Target: the bacterial enzyme 2,4'-dihydroxyacetophenone dioxygenase.

Target sequence: MTLMTAPAPASTSSGAPLPLVALPQGELLTVNENDNPLIRDALGPGVHFKPLRLDMENGVWVVLATFAPGAKIPLHYHTGVVDAYTLSGCWYYLEYSDQKQTAGSYLFEPGASVHTLVCPESNTEDTVVLFRVDGANVNFNGDGTFHSILDAALITHLTGALSAEQGLHKVSYVGGGAAGIMAKDA

Starting nanobody, numbered sequentially along the chain: QVQLQQSGGGLVQAGGSLRLSCAASGRTASLFQMGWFRQAPGKEREFVGGINLYGGSTTYADSVRGRFTISRDDAKATVYLQMNSLKPEDTAVYYCATVHFLVDLTRDPGEAIWGQGTQVTVSS

Predicted structure:
């Protein structure tokens, strides 16, 4: 059981007081993706992920995505900022097909961007990308009609449901804080 | 490995009603859309209606709008097609179909998982 922690006076590691208060934290919140299983085919054939942080309250989701050669994410609109760092493989946005993303690429997408993700069929390895997403992907069909919203809530749901169905255990990720109504007794 | 089992159907007089069922089993956690299609002899398979399993919105072909209703029972992983005011031109084999997330059932039916089909015959 975790209760909301109040800020408290802080000090240096040697005990000298700092002129501030801080939230006490008993341990760093670390998720090593190598200790998590891959959740397979979660977003479509050949589109897999490992969650790292799912923060429904703030609408932030961080996943390590794995794409098989030829995998695609159909046309989508980002409501917020996306940061993407490519660890391996190759992918591009169809709308910017000359600007391929490969190992070491950092890609920033502002909110209100629209694009289609493609991993070439000719790839000889899976493509692995760290995505940090503010808000949601609004997915569209090819004729421009609405398909779905992918956000922290849906990823959290899919993580639970698919890990159970696939027999995965110890799927760990950093969660968001829980808001509450604070009442002050007189 | 998702499997779809259809039930219902049969012979009915014009103006009558039928309810078709489509039950999903197996790996259903990533299913996103369920839909109904029909195929009359010598004709191409056509979309009848569908439901988004996340949020519950429905769509219908113009030819059935107002007469057919799609509903679901999430506990049974089952989708229903209530067909009212049936006409002889509704006679067809009816198929349910589903897709995983990010696949558009109406645009990429080759990626769909199909039920076995159910004959509906509407006599005049």
């Amino acid at each position: 059981m975790t209760l909301m922690t109040a800020p408290a006076p802080a000090s240096t590691s040697s005990g000298a007081p700092l002129p501030l208060v801080a939230l006490p934290q008993g341990e760093l919140l670390t998720v090593n993706e190598n200790d998590n299983p891959l959740i397979r085919d979660a977003l479509g054939p050949g589109v897999h992920f490992k969650p790292l942080r799912l923060d429904m309250e703030n609408g932030v989701w961080v996943v390590l995505a794995t794409f098989a050669p030829g995998a695609k994410i159909p046309l989508h609109y980002h409501t917020g900022v996306v940061d993407a760092y490519t660890l391996s493989g190759c992918w591009y946005y169809l709308e910017y097909s000359d600007q391929k993303q490969t190992a070491g690429s950092y890609l920033f997408e502002p909110g209100a961007s629209v694009h289609t993700l493609v991993c070439p069929e000719s790839n000889t390895e899976d493509t692995v990308v760290l995505f940090r997403v503010d808000g949601a992907n609004v997915n569209f069909n090819g004729d421009g009609t609405f398909h779905s919203i992918l956000d922290a809530a849906l990823i959290t749901h899919l993580t639970g449901a698919l890990s159970a169905e696939q027999g995965l255990h110890k799927v760990s990720y950093v969660g968001g804080g829980a808001a509450g109504i604070m009442a002050k007794d007189a | 490995q998702v499997q779809l089992q259809q039930s219902g159907g049969g012979l009915v007089q014009a103006g009558g009603s039928l309810r078709l069922s489509c039950a999903a089993s197996g790996r259903t956690a990533s299913l996103f859309q369920m839909g109904w299609f029909r195929q009359a002899p010598g004709k191409e398979r056509e979309f009848v209606g569908g439901i988004n399993l996340y949020g519950g919105s429905t769509t219908y072909a113009d030819s059935v709008r107002g007469r057919f209703t799609i509903s679901r029972d999430d506990a049974k992983a089952t989708v229903y097609l209530q067909m009212n005011s049936l006409k002889p031109e509704d006679t067809a084999v009816y198929y349910c179909a589903t897709v995983h997330f990010l696949v558009d059932l109406t645009r990429d039916p080759g990626e769909a998982i199909w039920g076995q089909g159910t004959q509906v015959t509407v006599s005049s």

All structures here are computer models, and the binding outcomes are predicted from them, not measured.

## Mutant 1: F101L

Phe101, in the binder's CDR3, rests against target Leu43, Ser148, Leu150 and Leu154. With leucine in its place, predicted affinity is essentially unchanged. Leu101 keeps only Leu43 and Leu154, and binder Leu102 loses target Asn139, so a smaller hydrophobic side chain seems adequate in this setting. The starting design remains the baseline.

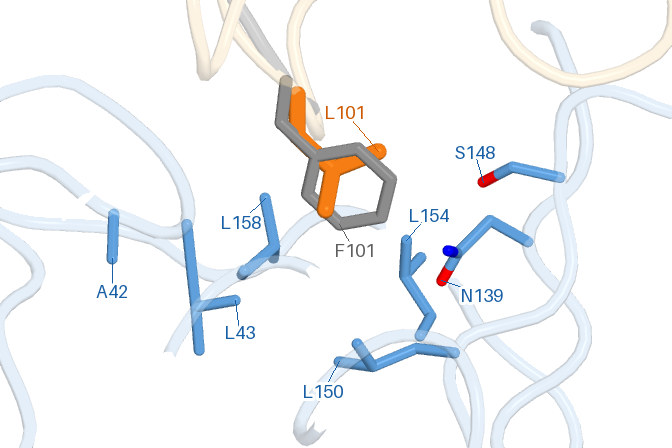
F101L near target Leu43, Ser148, Leu150 and Leu154, with the old side chain gray, the new one orange and target residues blue. Only one of the repeated predictions is pictured each time, with dashes for its possible hydrogen bonds; only those that persist from model to model count as bonds in the text.

## Mutant 2: S30V

Binder Ser30, in CDR1, only grazes target Asp41 and Leu162. Predicted affinity decreases sharply with valine, and the complex can no longer be modeled with confidence. Such light contacts do not explain the loss, though a branched, nonpolar side chain may disturb the loop.

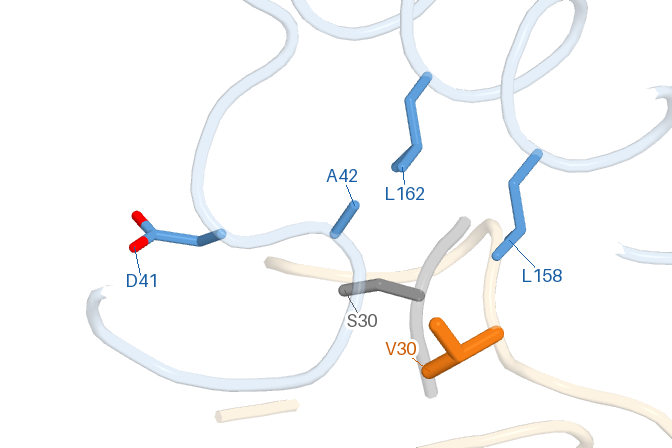
S30V with target Asp41, Ala42, Leu158 and Leu162.

## Mutant 3: L102Y

In CDR3, binder Leu102 sits among target Leu43, Ile73, Pro74 and Asn139. The tyrosine mutant is far superior by the score and becomes the baseline.

Tyr102 touches the same residues, but its broad ring probably fills this largely nonpolar site more completely. Elsewhere, binder Thr28 adds a hydrogen bond to target Glu165, and binder Arg107 gains contact with target Asn141 and a hydrogen bond to Thr145. Binder Arg27 and Phe101 stop packing against target Glu165 and Leu150, respectively.

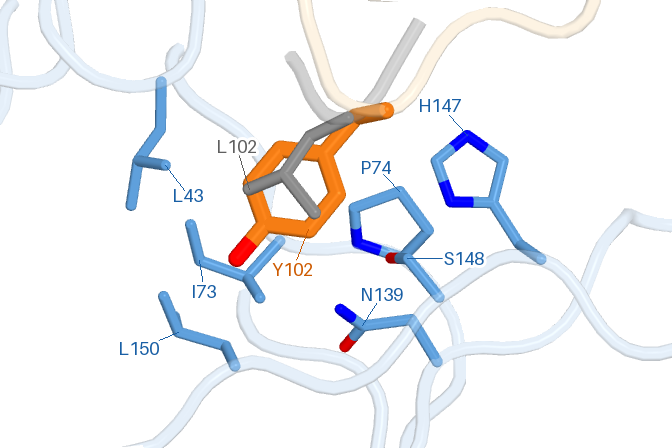
L102Y among target Leu43, Ile73, Pro74 and Asn139.

## Mutant 4: G26N

Gly26 of the binder's CDR1 brushes target Glu165. Asparagine here brings a large decrease in predicted affinity. It finds no lasting partner, and despite new contacts with target His147 and His157, the salt bridges from binder Arg27 to target Asp41 and binder Arg107 to target Asp143 both disappear. The loop may need glycine's backbone freedom.

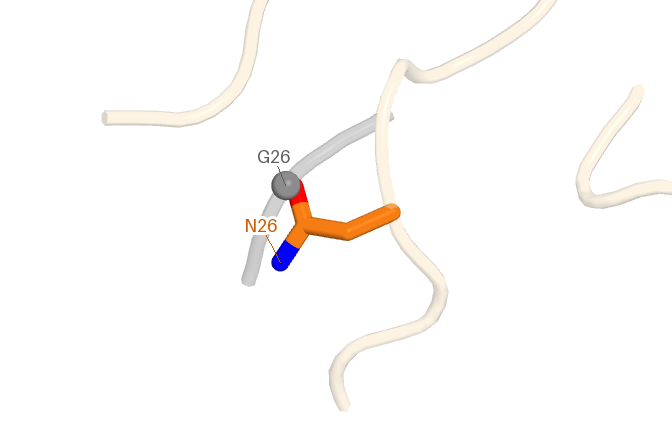
G26N, with the old binder laid onto the new pose and no target residue near enough to draw.

## Mutant 5: T28Y+A29Y

These binder CDR1 residues both hydrogen-bond to Glu165 on a target helix, and Ala29 also nestles against Ala161, Leu162 and Glu165. The double mutant is inferior by the score. Tyr28 makes no consistent contact, Tyr29 touches only Ala161, and their bonds to Glu165 are gone. The rings are probably too bulky for so close an approach, although their effects cannot be separated.

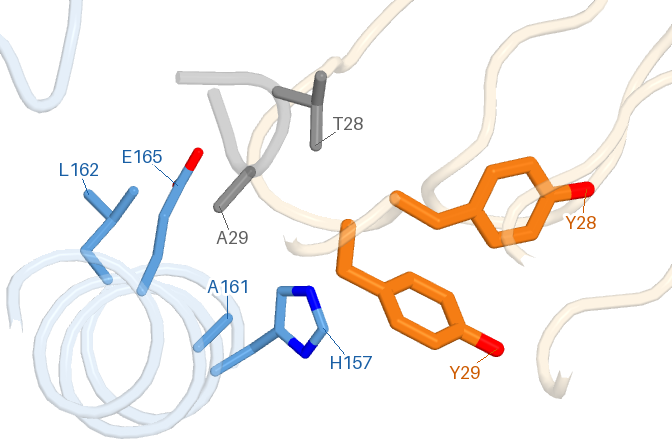
T28Y+A29Y beside target His157, Ala161, Leu162 and Glu165.

## Mutant 6: A29S+Y102G

Binder Ala29 lies against target Ala161, Leu162 and Glu165, while binder Tyr102 occupies the site formed by target Leu43, Ile73, Pro74 and Asn139. Predicted affinity decreases greatly, and no reliable pose emerges. Glycine would leave the tyrosine's site empty and serine brings a hydroxyl to a partly nonpolar surface, so either could be responsible.

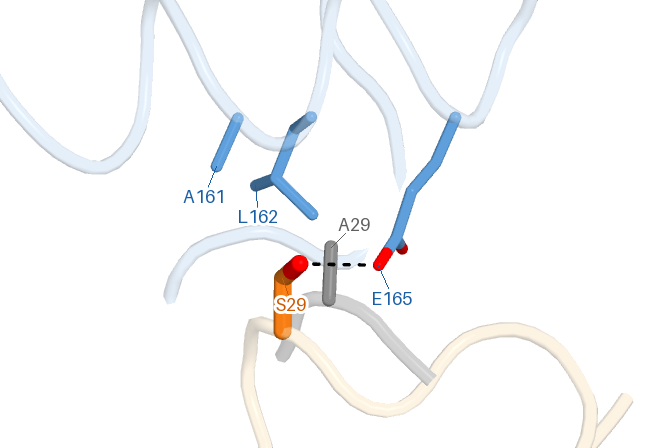
A29S beside target Ala161, Leu162 and Glu165.

## Mutant 7: F32L+Y102F

Phe32 in the binder's CDR1 covers His147 and Ser148 on a target strand, and binder Tyr102 meets target Leu43, Ile73, Pro74 and Asn139. By the score, this pair is far inferior to the baseline. Phe102 retains all of the tyrosine's partners, whereas Leu32 has no steady contact. That points toward the lost ring at position 32, but the missing hydroxyl at 102 may also matter.

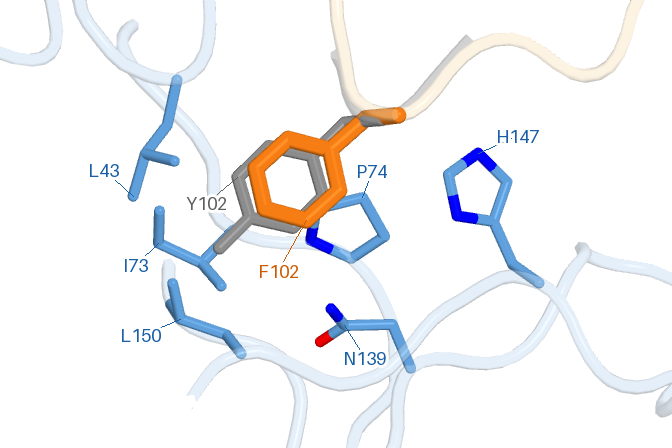
Y102F among target Leu43, Ile73, Pro74 and Asn139.

## Mutant 8: F101Y

The ring of binder Phe101 now contacts target Leu43, Ser148 and Leu154. Adding a hydroxyl decreases predicted affinity steeply. Tyr101 keeps both leucines and hydrogen-bonds to target Asn139, but loses Ser148. The new bond may not repay the cost of fitting a polar group into hydrophobic surroundings.

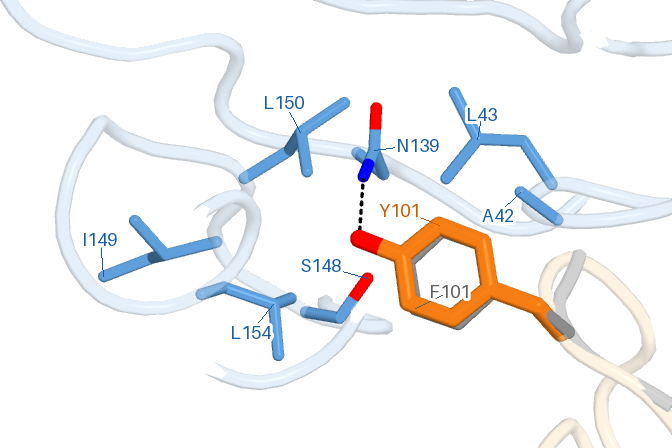
F101Y with target Leu43, Asn139, Ser148 and Leu154.

## Mutant 9: R27N+V103A

Binder Arg27, in CDR1, forms a salt bridge with target Asp41, and the backbone of binder Val103, in CDR3, hydrogen-bonds to target His147. Predicted affinity increases, and both mutations enter the baseline.

Asn27 hydrogen-bonds to the backbone of Asp41 and to target Gln166, linking a target loop and helix. Ala103 keeps the His147 bond, which needs no particular side chain. Binder Asp104 and Arg107 lose their packing against target Asn141 and Thr145, respectively. The short amide's bridging is a plausible source of the gain, but neither mutation is tested alone.

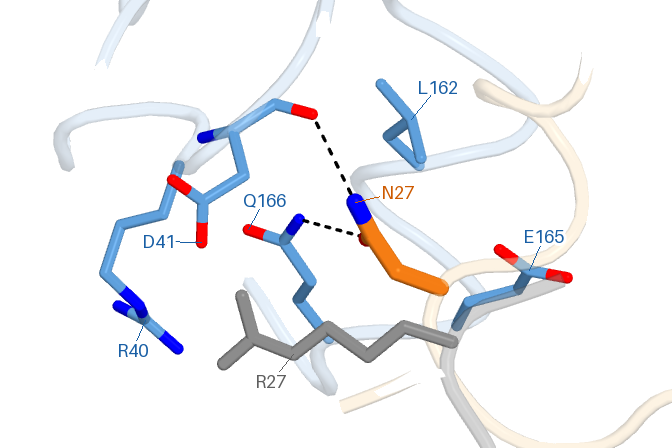
R27N with target Asp41, Glu165 and Gln166.

## Mutant 10: G26H+R107K

Binder Gly26 lightly touches target Glu165. In CDR3, binder Arg107 lies along target Asn141 and Asp143, forming a salt bridge with Asp143 and a hydrogen bond to Thr145. The result is inferior by the score. Neither new residue holds on to the target, the pose shifts, and binder Asn27 loses its hydrogen bonds. Lysine keeps the charge but may miss arginine's ability to bond in several directions, while histidine may strain CDR1.

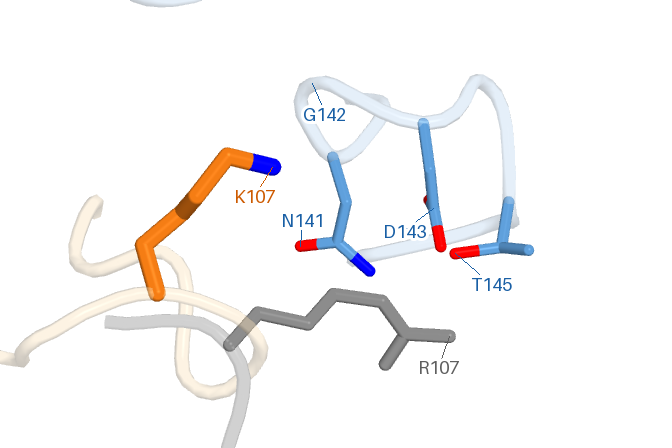
R107K near target Asn141, Asp143 and Thr145.

## Mutant 11: N27V+A103P

Binder Asn27 bonds to target Asp41 and Gln166, and the backbone of binder Ala103 bonds to target His147. A large decrease in predicted affinity follows, with no dependable model of the complex. Valine's side chain cannot hydrogen-bond, and proline lacks a backbone NH and restricts loop shape, so both are plausible causes.

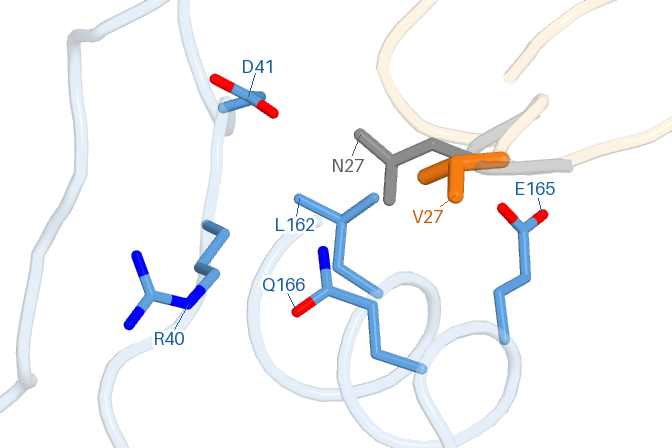
N27V with target Asp41, Glu165 and Gln166.

## Mutant 12: A29L

The methyl group of binder Ala29 fits against target Ala161 and Leu162, and its backbone bonds to Glu165. Leucine proves far inferior by the score. The pose shifts, Leu29 has no stable contact, and binder Asn27 and Thr28 lose hydrogen bonds to the target. New bonds to target Leu43 and His147 do not compensate. The helix apparently leaves room for only a small side chain.

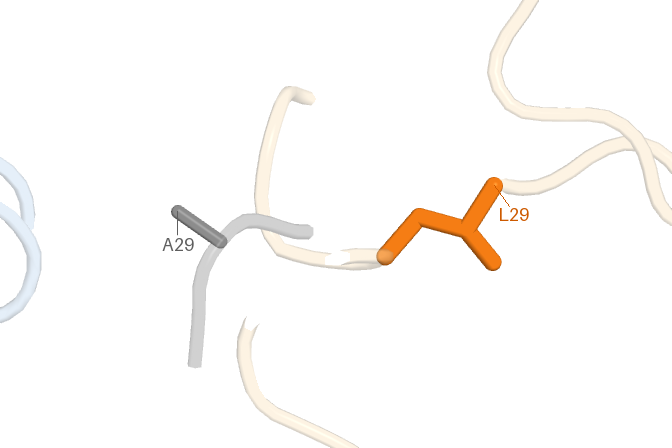
A29L, with the old binder laid onto the new pose and no target residue near enough to draw.

## Mutant 13: H100K+Y102V

In the binder's CDR3, His100 leans on target Gly44 and Pro45, and Tyr102 contacts target Leu43, Ile73, Pro74 and Asn139. Predicted affinity decreases markedly. In a shifted pose, Lys100 forms a salt bridge with target Glu165, Val102 reaches only Leu43, and binder Asn27 and Thr28 lose hydrogen bonds. The new charge pair seems a poor trade for the packing of two rings.

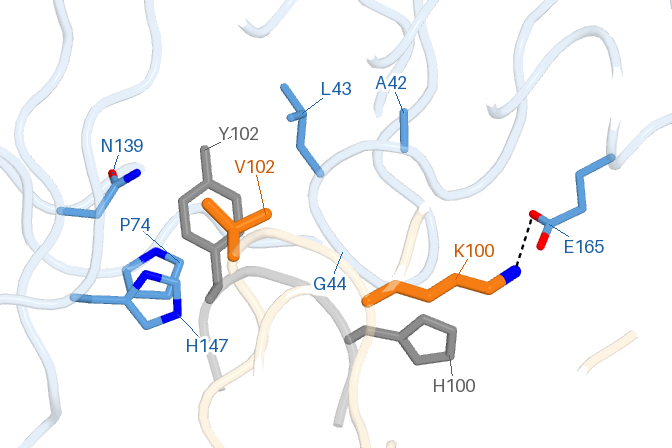
H100K+Y102V with target Leu43, Gly44, Pro74 and Glu165.

## Mutant 14: S30H+F101I

Binder Ser30 now sits against target Ala42, and binder Phe101 against target Leu43, Ser148 and Leu154. This combination is much inferior by the score and yields no trustworthy pose. Histidine may crowd the target loop, or branched isoleucine may fit poorly where a flat ring lay; the pairing leaves this unresolved.

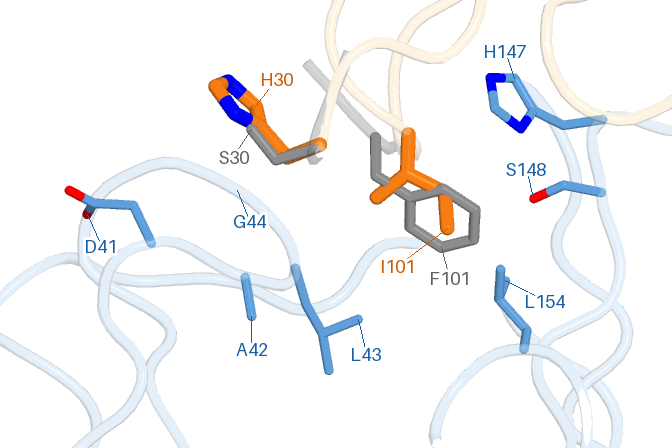
S30H+F101I with target Ala42, Leu43, Ser148 and Leu154.

## Mutant 15: Y102F+R107T

Binder Tyr102 packs with target Leu43, Ile73, Pro74 and Asn139, while binder Arg107 engages target Asn141, Asp143 and Thr145. Here predicted affinity decreases. Phe102 again preserves the ring's contacts, but short, neutral Thr107 reaches only Asn141, and binder Asn27 and Thr28 lose hydrogen bonds. The missing salt bridge is a likely contributor, though the cost of Y102F alone remains unknown.

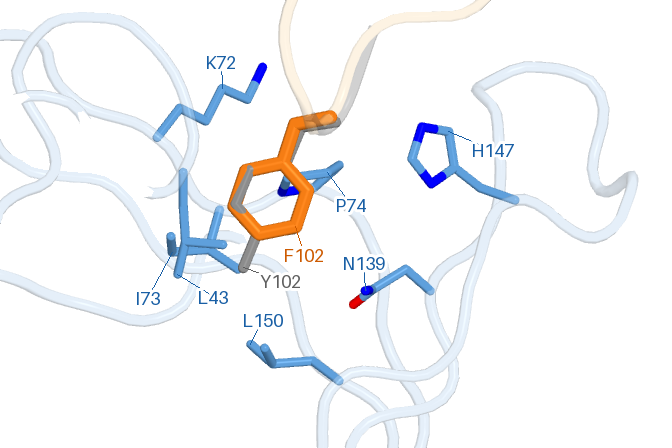
Y102F surrounded by target Leu43, Ile73, Pro74 and Asn139.

## Mutant 16: F101L

This mutation returns on a baseline carrying Asn27, Tyr102 and Ala103, where binder Phe101 contacts target Leu43, Ser148 and Leu154. This time it is inferior by the score. Leu101 merely skims target Leu43, His147 and Ser148, and no longer reaches Leu154. In the starting design leucine still packed against both target leucines, so its suitability appears to depend on the rest of the binder.

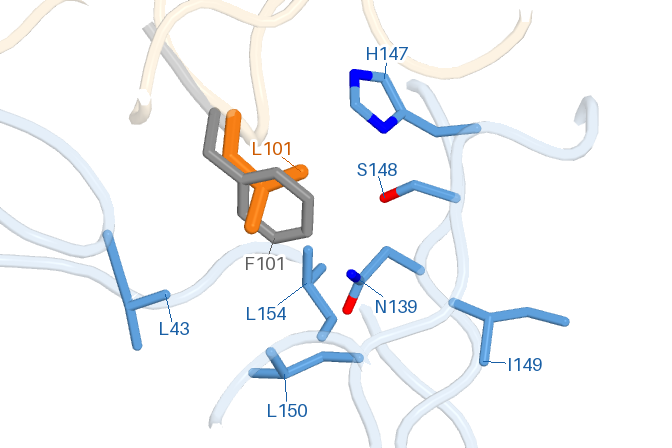
F101L near target Leu43, His147, Ser148 and Leu154.

## Mutant 17: Y102V

Binder Tyr102, which spans target Leu43, Ile73, Pro74 and Asn139, is now replaced by valine alone. The decrease in predicted affinity is large. Val102 keeps Leu43 and Pro74 and adds a backbone-to-backbone hydrogen bond with Leu43, but Ile73 and Asn139 are out of reach. Other new hydrogen bonds appear while those of binder Asn27 vanish. Valine is probably too small for the site.

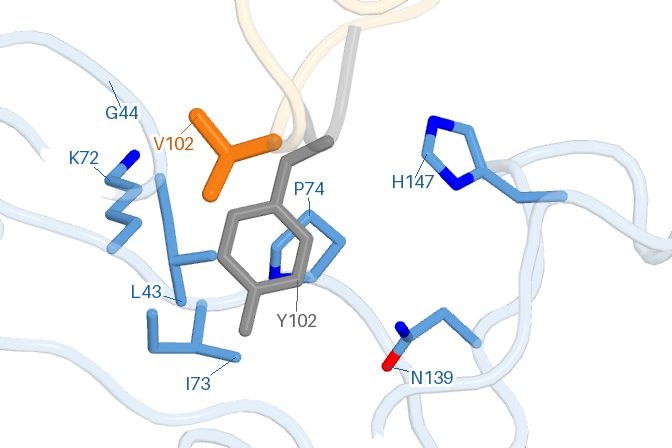
Y102V with target Leu43, Ile73, Pro74 and Asn139.

## The final design

The best design is mutant 9, carrying R27N+L102Y+V103A. It is far superior to the starting nanobody by the score, and its modeled interface is of moderate confidence.

Final sequence: QVQLQQSGGGLVQAGGSLRLSCAASGNTASLFQMGWFRQAPGKEREFVGGINLYGGSTTYADSVRGRFTISRDDAKATVYLQMNSLKPEDTAVYYCATVHFYADLTRDPGEAIWGQGTQVTVSS

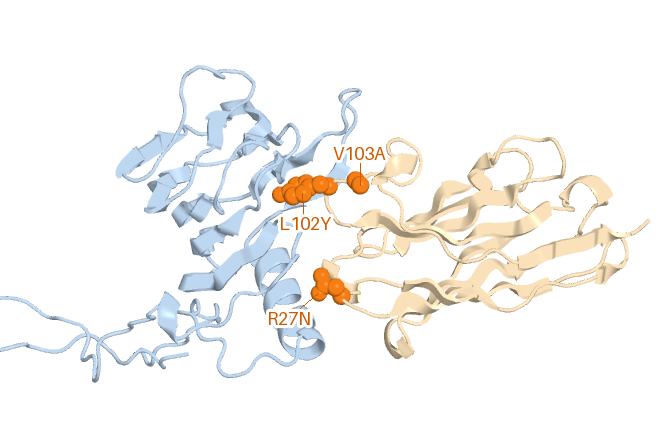
The final complex, with the target pale blue, the binder pale orange and side chains that differ from the start as orange spheres.

## What the target wants

In the binder's CDR3, the predictions favor a large aromatic residue at 102 against target Leu43, Ile73, Pro74 and Asn139, with tyrosine clearly ahead of leucine and valine. Position 101 does best with phenylalanine against target Leu43, Ser148 and Leu154. Arginine suits 107, where it reaches target Asp143 and Thr145, and alanine at 103 preserves the backbone bond to target His147.

In CDR1, they favor small or short polar residues: Gly26, Asn27 bridging target Asp41 and Gln166, Thr28 bonding to target Glu165, Ala29 against the helix, and Ser30 beside target Ala42. The rings of binder Phe32 and His100 look worth keeping, although evidence for them, as for positions 27, 28, 103 and 107, comes only from double mutants.

The predictions argue against added bulk at binder positions 26, 29 and 30, a hydroxyl on the ring at 101, and a small side chain at 102. They also caution against accepting a new hydrogen bond or salt bridge at the expense of existing packing or CDR1's hold on the target.